# Tuning a minibinder against protein yippee-like At3g55890

The target is protein yippee-like At3g55890 from Camellia sinensis.

Target sequence: MWDGREMLYPDTLMVTFNQTTAAHFFLCCQCSTLLVLVKDLMHLIPDIMINAGIFQNVVNVDVAGEAHYRAEDANVVTDVNCKGCRKLLGWKFVFVPVQTKEVQTGRFLLHLKKLLRWDINDEPVENA

Starting minibinder: SLSEDIREVKALSQQLVNSDDPEERARLISQIEEVLQRFKDNGNQHQADVFGKIFKFILRRLQ

Modelled complex:
């Protein structure tokens, strides 16, 4: 029996989560595309001006290629857009030379105001 | 290819950050400089600039 995942094209990565589990999700605030599980939020950035989270295992996004890499502080990053509506969501840490528990190569910084939290067993709720 | 060079400079940079051996560091520095030069030689000046900034950051932390 399938666990709810679909086979993906080799050059297109589109992932659905198993909706039979009692899980909480973050969705794109604009188009409701499923982006990441709440459990994969690794760190909340305390700076009120940034208002972002560091996430792992983000799906259904387009990551800009190496032509668009930029340095932010000591890290190489690139823009991340929602695959459903193209809204700019934040960035991916392409390379983090001095990794911490929170900030690691391959993780994502997503702006919380661009996300909606949804519990599959409840109605969607506003992020706190 | 560009992607291969990016993978190489990321790996070398990570090894340099983690190295405590001065001779290993010198070898890694030389290897990173070679990759940065390949970026420039192959017309990838943007990547040379980005990874060059990271390389300078690493060198300052090793002092």
């Amino acid at each position: 029996m399938w666990d709810g995942r679909e086979m993906l094209y080799p050059d297109t990565l589109m992932v659905t989560f198993n909706q039979t589990t009692a899980a909480h999700f973050f969705l794109c605030c604009q188009c409701s595309t499923l982006l990441v599980l709440v459990k994969d939020l690794m760190h909340l950035i305390p700076d009120i001006m940034i208002n972002a989270g560091i996430f792992q295992n983000v799906v259904n996004v387009d990551v800009a290629g190496e032509a668009h890499y930029r340095a932010e502080d000591a890290n190489v990053v690139t823009d991340v857009n929602c695959k459903g509506c193209r809204k700019l969501l934040g960035w991916k840490f392409v390379f983090v030379p001095v990794q911490t528990k929170e900030v690691q190569t391959g993780r994502f910084l997503l702006h919380l105001k661009k996300l909606l939290r949804w519990d599959i067993n409840d109605e969607p709720v506003e992020n706190a | 290819s560009l992607s291969e060079d990016i993978r190489e400079v990321k790996a070398l940079s990570q090894q340099l950050v983690n190295s405590d051996d001065p001779e290993e560091r010198a070898r890694l520095i030389s290897q990173i400089e070679e990759v940065l030069q390949r970026f420039k030689d192959n017309g990838n000046q943007h990547q040379a600039d980005v990874f060059g900034k990271i390389f300078k950051f690493i060198l300052r932390r090793l002092q």

All structures here, and all judgments of whether a substitution helps, harms or preserves binding, are computed rather than measured.

## Trial 1: F57Q

The starting design has no reliable placement on the target, so the contacts of its F57, in helix 3, are unknown. What happens if this aromatic residue becomes a polar glutamine?

Prediction: Binding is essentially unchanged, and the starting sequence remains the working design. Q57 rests against target A74, but that contact brings no clear advantage.

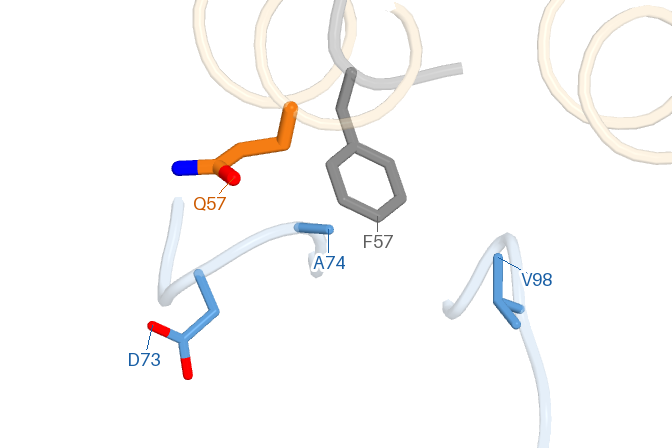
F57Q near target D73, A74 and V98, with the old side chain gray, the new one orange and target residues blue. Each close-up shows one of several predicted models, with close polar atoms joined by dashes; the discussion ignores those that don't recur across predictions.

## Trial 2: F51T and F57I

Neither of these helix 3 phenylalanines has a known partner. How does the binder fare with threonine at 51 and isoleucine at 57?

Prediction: The pair is expected to weaken binding. The variant's placement is also uncertain, so contacts offer no explanation.

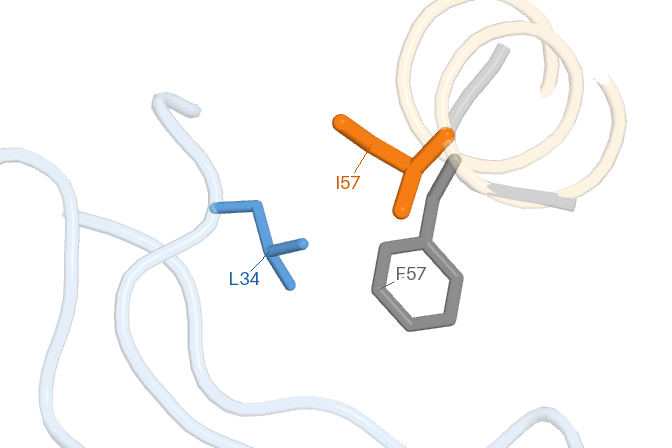
F57I near target L34, with the old binder overlaid on the new pose.

## Trial 3: F51L

Binder F51 still has no defined contacts. What if it alone changes, to a leucine that is hydrophobic but has no ring?

Prediction: Computed binding is reduced. No trustworthy pose emerges, but the result suggests that hydrophobicity alone is not enough here.

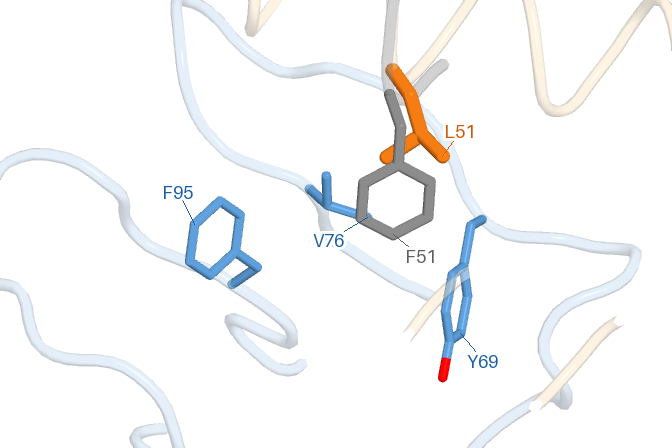
F51L with target Y69, V76 and F95.

## Trial 4: I6L

Binder I6 lies in helix 1, its partners likewise unknown. Does it matter if leucine moves the side chain's branch point one carbon outward?

Prediction: This variant is expected to be a weaker binder. Shape may matter at this position, though there is no dependable pose to show how.

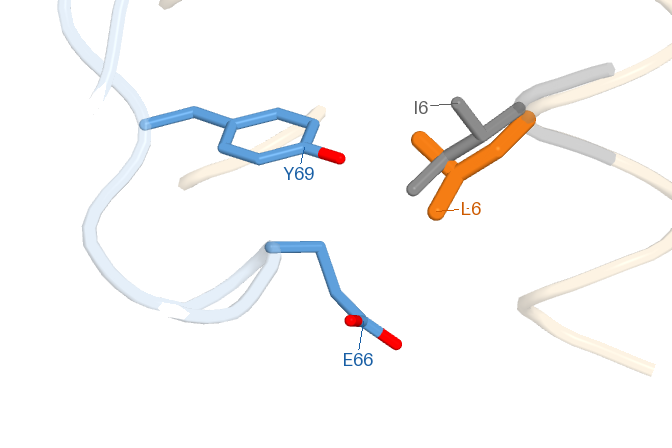
I6L beside target E66 and Y69.

## Trial 5: I54V and R61Y

Binder I54 and R61 sit two turns apart in helix 3, without established contacts. What comes of trimming the first to valine and exchanging the second for tyrosine?

Prediction: The pair is predicted to strengthen binding, and both substitutions enter the working design. The binder now has a defined pose, with V54 against target A74 and Y61 against target V98. A compact side chain may let the helix settle closer, while a ring may cover valine better than charged arginine does. Either substitution, or both, could be responsible.

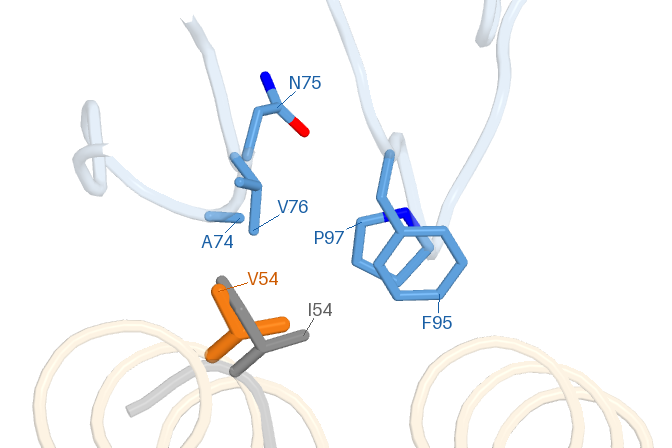
I54V among target A74, N75, V76, F95 and P97.

## Trial 6: F51M

In the new working design, F51 lies against target Y69 and V76. How does a flexible methionine compare?

Prediction: The result is a predicted loss of binding, and the pose becomes uncertain. As with leucine, a nonpolar chain seems a poor stand-in for the flat phenyl ring.

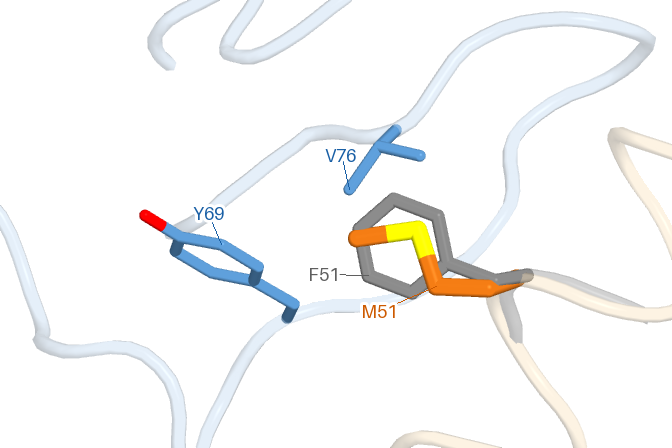
F51M beside target Y69 and V76.

## Trial 7: S3Y and F51S

Binder S3, in helix 1, hydrogen-bonds to target E66, while binder F51 meets target Y69 and V76. What if position 3 gains a tyrosine ring and position 51 becomes serine?

Prediction: Together they are expected to reduce affinity. The binder no longer docks reliably. Losing serine's short hydrogen-bonding side chain at 3, the nonpolar ring at 51, or both could account for this.

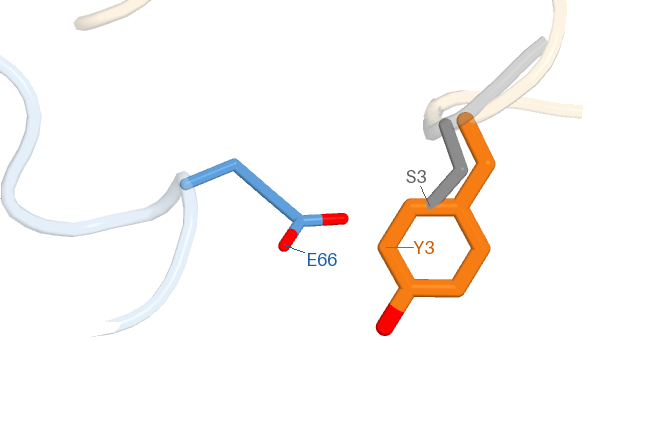
S3Y near target E66, with the variant superimposed on the earlier design's pose.

## Trial 8: F51A

Alanine favors helices and carries only a methyl group. What does it do in place of binder F51, which touches target Y69 and V76?

Prediction: Modelled binding is greatly reduced, and no clear pose remains. A methyl group probably cannot fill the ring's space, whatever it offers the helix.

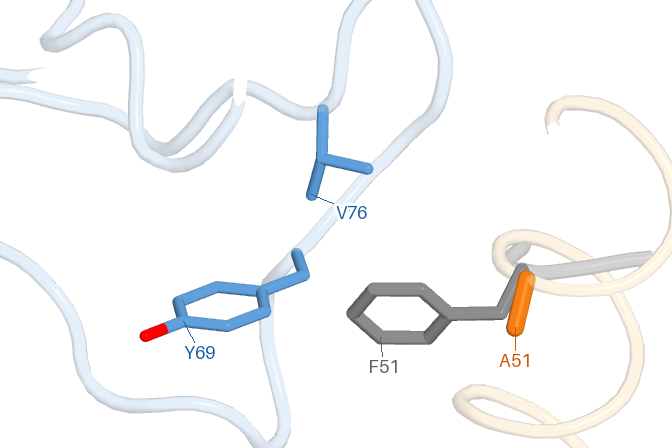
F51A with target Y69 and V76, the variant overlaid on the earlier pose.

## Trial 9: L2I and H46Q

Binder L2, in helix 1, only grazes target E66, and binder H46, in helix 3, hydrogen-bonds to the backbone of target Y69. What is the effect of isoleucine at 2 and glutamine at 46?

Prediction: Computed binding is about the same, so neither substitution is kept. I2 still just brushes E66, Q46 bonds to the backbones of target A67 and Y69, and binder F57 picks up target V98. Glutamine's amide appears able to take over histidine's role, but added contacts need not mean higher predicted affinity.

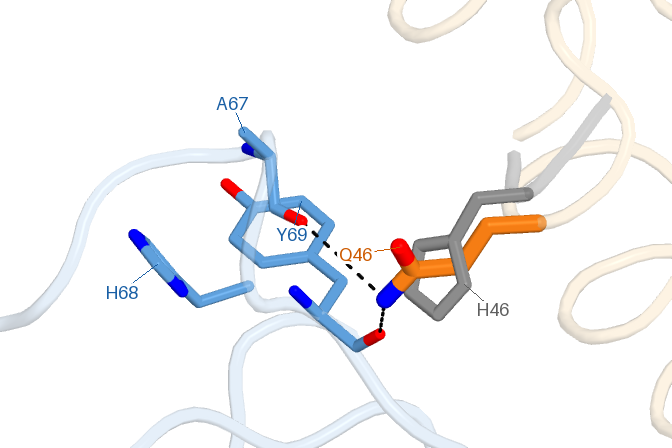
H46Q alongside target A67, H68 and Y69.

## Trial 10: K10E and V50M

Binder K10, in helix 1, hydrogen-bonds to the backbone of target V94 and leans on target F95. Binder V50, in helix 3, contacts target R70 and V76. What follows from reversing the charge at 10 and lengthening the side chain at 50?

Prediction: The combination is predicted to weaken binding, and its placement is unclear. Glutamate's side chain cannot donate lysine's hydrogen bond, and methionine may crowd its site, but the two effects cannot be separated.

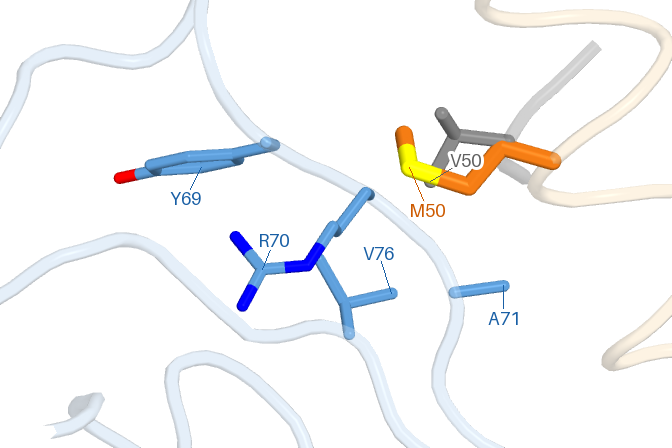
V50M among target Y69, R70, A71 and V76.

## Trial 11: I6N and V54W

Binder I6 rests on target E66, and binder V54 on target A74. How does the design respond to a polar asparagine at 6 and a tryptophan at 54?

Prediction: It is expected to be a much weaker binder, with no settled pose. Tryptophan may be too large for the space beside A74, and asparagine may give up useful nonpolar packing.

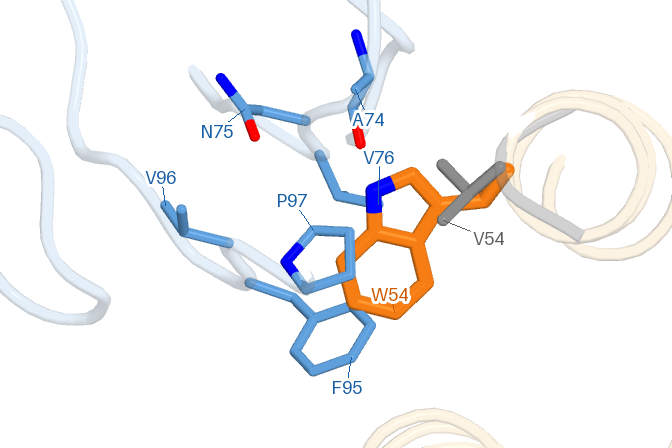
V54W overlaid on the earlier pose, with target A74, N75, V76, F95, V96 and P97.

## Trial 12: F51V

Binder F51 still contacts target Y69 and V76. What happens with valine, a compact, branched hydrophobic residue?

Prediction: There is a large predicted loss of binding, and the binder cannot be placed with confidence. Valine and alanine both cost more than methionine in this working design, which suggests that reach matters.

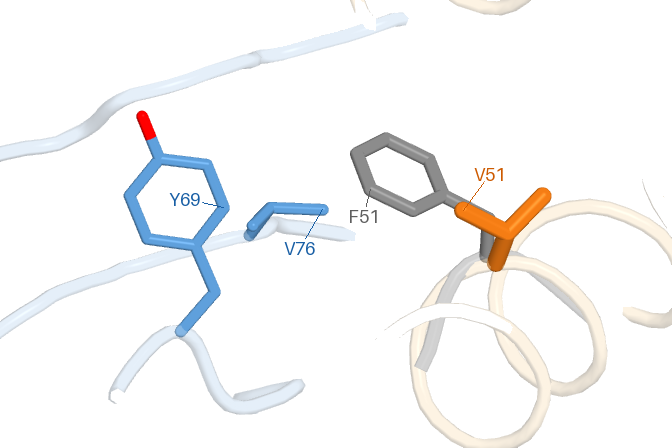
F51V near target Y69 and V76, the variant superimposed on the earlier pose.

## Trial 13: K10W and F57W

Binder K10 engages the target's V94 backbone and F95, while binder F57 touches target A74. What if both become tryptophan?

Prediction: Affinity is expected to fall. Without a reliable pose the cause is unclear, though the bulky double ring may fit poorly at either site.

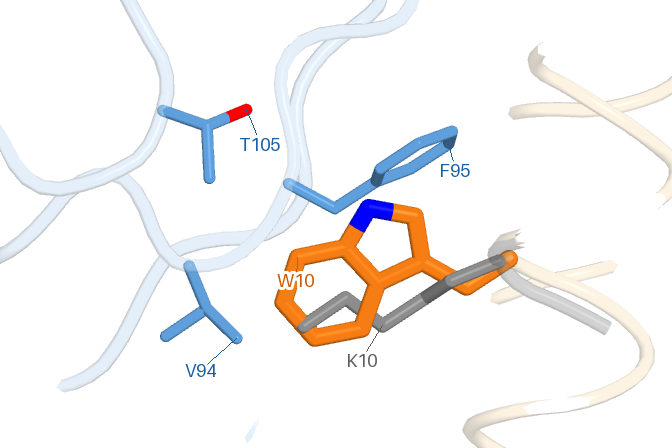
K10W with target V94, F95 and T105.

## Trial 14: R7E

Binder R7, in helix 1, makes no lasting contact with the target. What does switching its charge from positive to negative do?

Prediction: The substitution is expected to enhance affinity, and it joins I54V and R61Y in the working design. E7 has no steady partner either, so direct contacts do not explain the gain. An effect on the helix or on longer-range electrostatics is possible.

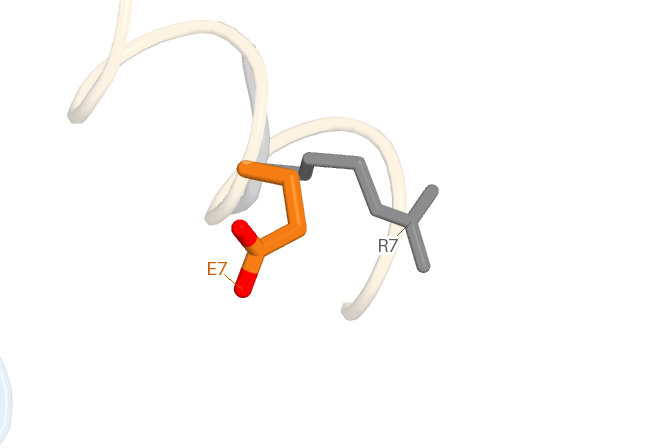
R7E, with no target residue near enough to be drawn.

## Trial 15: V54W and Y61L

Binder V54 now nestles against target A74, F95 and P97, and binder Y61 covers target V98. How do tryptophan at 54 and leucine at 61 compare?

Prediction: Computed binding drops sharply, and the pose is no longer defined. Both pairs containing V54W give large predicted losses, consistent with a tight space at 54, although neither isolates that substitution.

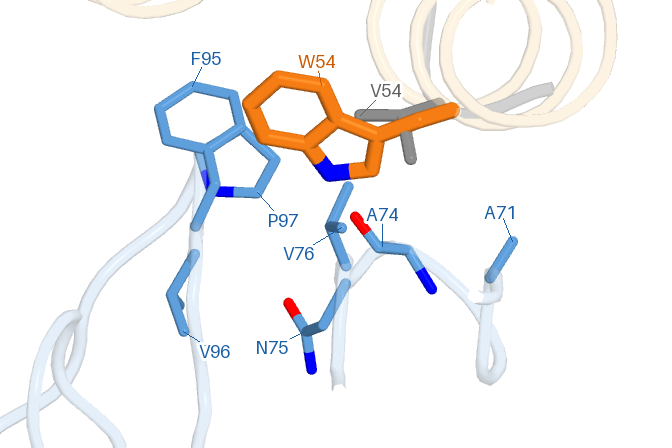
V54W on the earlier design's pose, amid target A71, A74, V76, F95 and P97.

## Trial 16: V17D and F57Y

Binder V17, in helix 1, sits against target P97, and binder F57 against target A74. What results from placing aspartate at 17 and adding a hydroxyl to the ring at 57?

Prediction: The pair is predicted to weaken binding greatly, leaving no dependable placement. Burying a charge against proline is a plausible cost, but the tyrosine may also contribute.

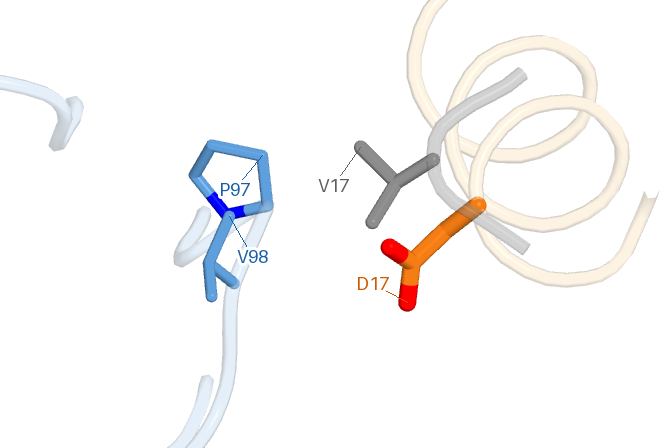
V17D near target P97 and V98, the variant overlaid on the earlier pose.

## Trial 17: F51Y

Binder F51 lies against target Y69 and V76. What happens when tyrosine keeps the ring and adds a hydroxyl?

Prediction: Modelled binding is reduced. Y51 retains V76 but loses Y69. Binder H46 gains packing and a backbone hydrogen bond with target A67, and binder F57 reaches target D73. Meanwhile binder L2 leaves target E66, binder I6 leaves target Y69, and binder K10 loses its bond to target V94. The hydroxyl may shift the binder at helix 1's expense.

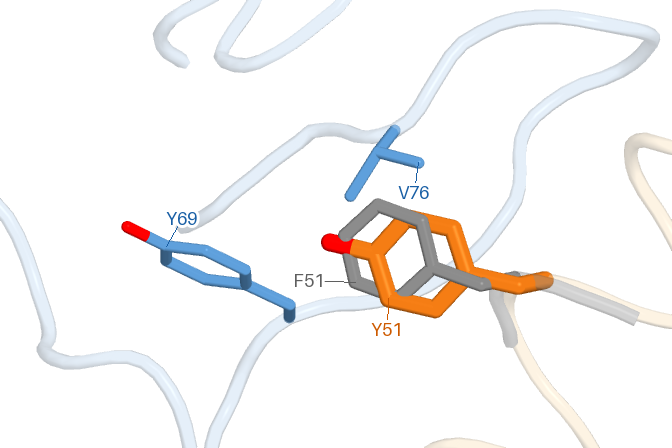
F51Y beside target Y69 and V76.

## Trial 18: K10M

Binder K10 hydrogen-bonds to the backbone of target V94 and lies along target F95. What does methionine, similarly long but uncharged, do here?

Prediction: There is a large predicted gain in binding, and K10M is carried forward. M10 keeps the F95 contact without the hydrogen bond. Binder F57 gains target D73, while binder I6 and F51 lose target Y69 and binder V54 loses target P97. Methionine probably suits the aromatic surface because it avoids the cost of drawing a charge out of water, a cost that lysine's hydrogen bond may not repay.

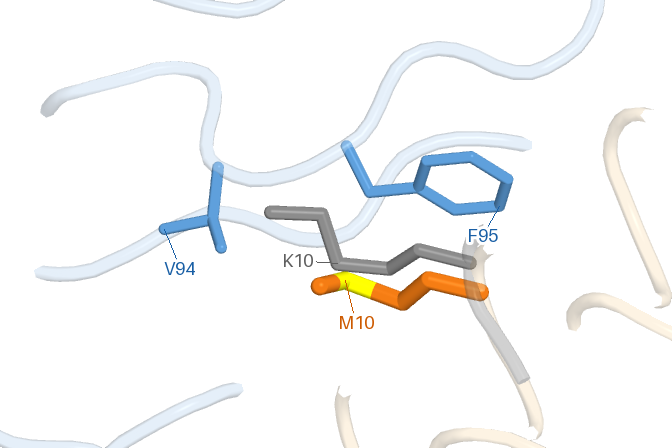
K10M with target V94 and F95.

## The final design and what the target wants

The best design carries R7E, K10M, I54V and R61Y. It has a confidently modelled interface and is expected to be a much stronger binder than the starting sequence.

Final sequence: SLSEDIEEVMALSQQLVNSDDPEERARLISQIEEVLQRFKDNGNQHQADVFGKVFKFILRYLQ

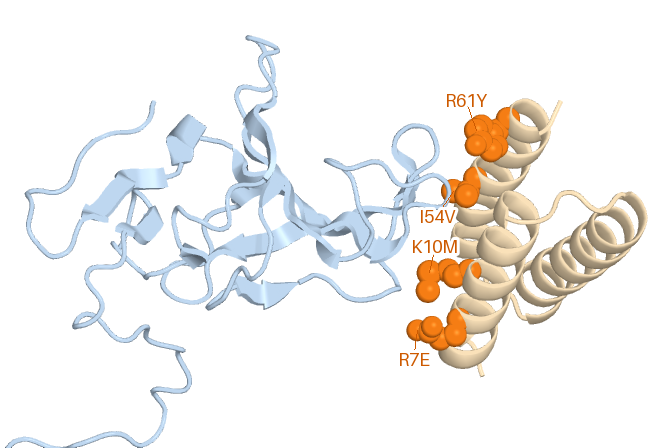
The whole final complex, with the target pale blue, the binder pale orange and side chains that differ from the start as orange spheres.

The predictions favor a largely nonpolar face formed by binder helices 1 and 3. On helix 1, M10, S13 and Q14 gather around target F95, and V17 covers target P97 and V98. Methionine in place of lysine at 10 gives the largest predicted gain from a single substitution. Glutamate is also favored over arginine at binder position 7, for reasons the contacts do not reveal.

On helix 3, the predictions favor phenylalanine at 51, against target V76, over every replacement tried. They also favor a small valine at 54, on target A74, together with an aromatic tyrosine at 61, on target V98. Binder V50, K53, F57 and I58 extend the packing over target R70, A71, D73, A74, V76 and P97.

Polar side chains supply hydrogen bonds: binder S3 to target E66, which binder L2 and I6 also touch, and binder Q14 and H46 to the backbones of target P97 and Y69, respectively. Glutamine appears tolerated at 46.

The predictions argue against shrinking binder F51 or adding a hydroxyl to it, and against leucine at 6, at least in the starting sequence. They also disfavor designs with tryptophan at 54 or aspartate at 17, though that evidence comes only from paired substitutions.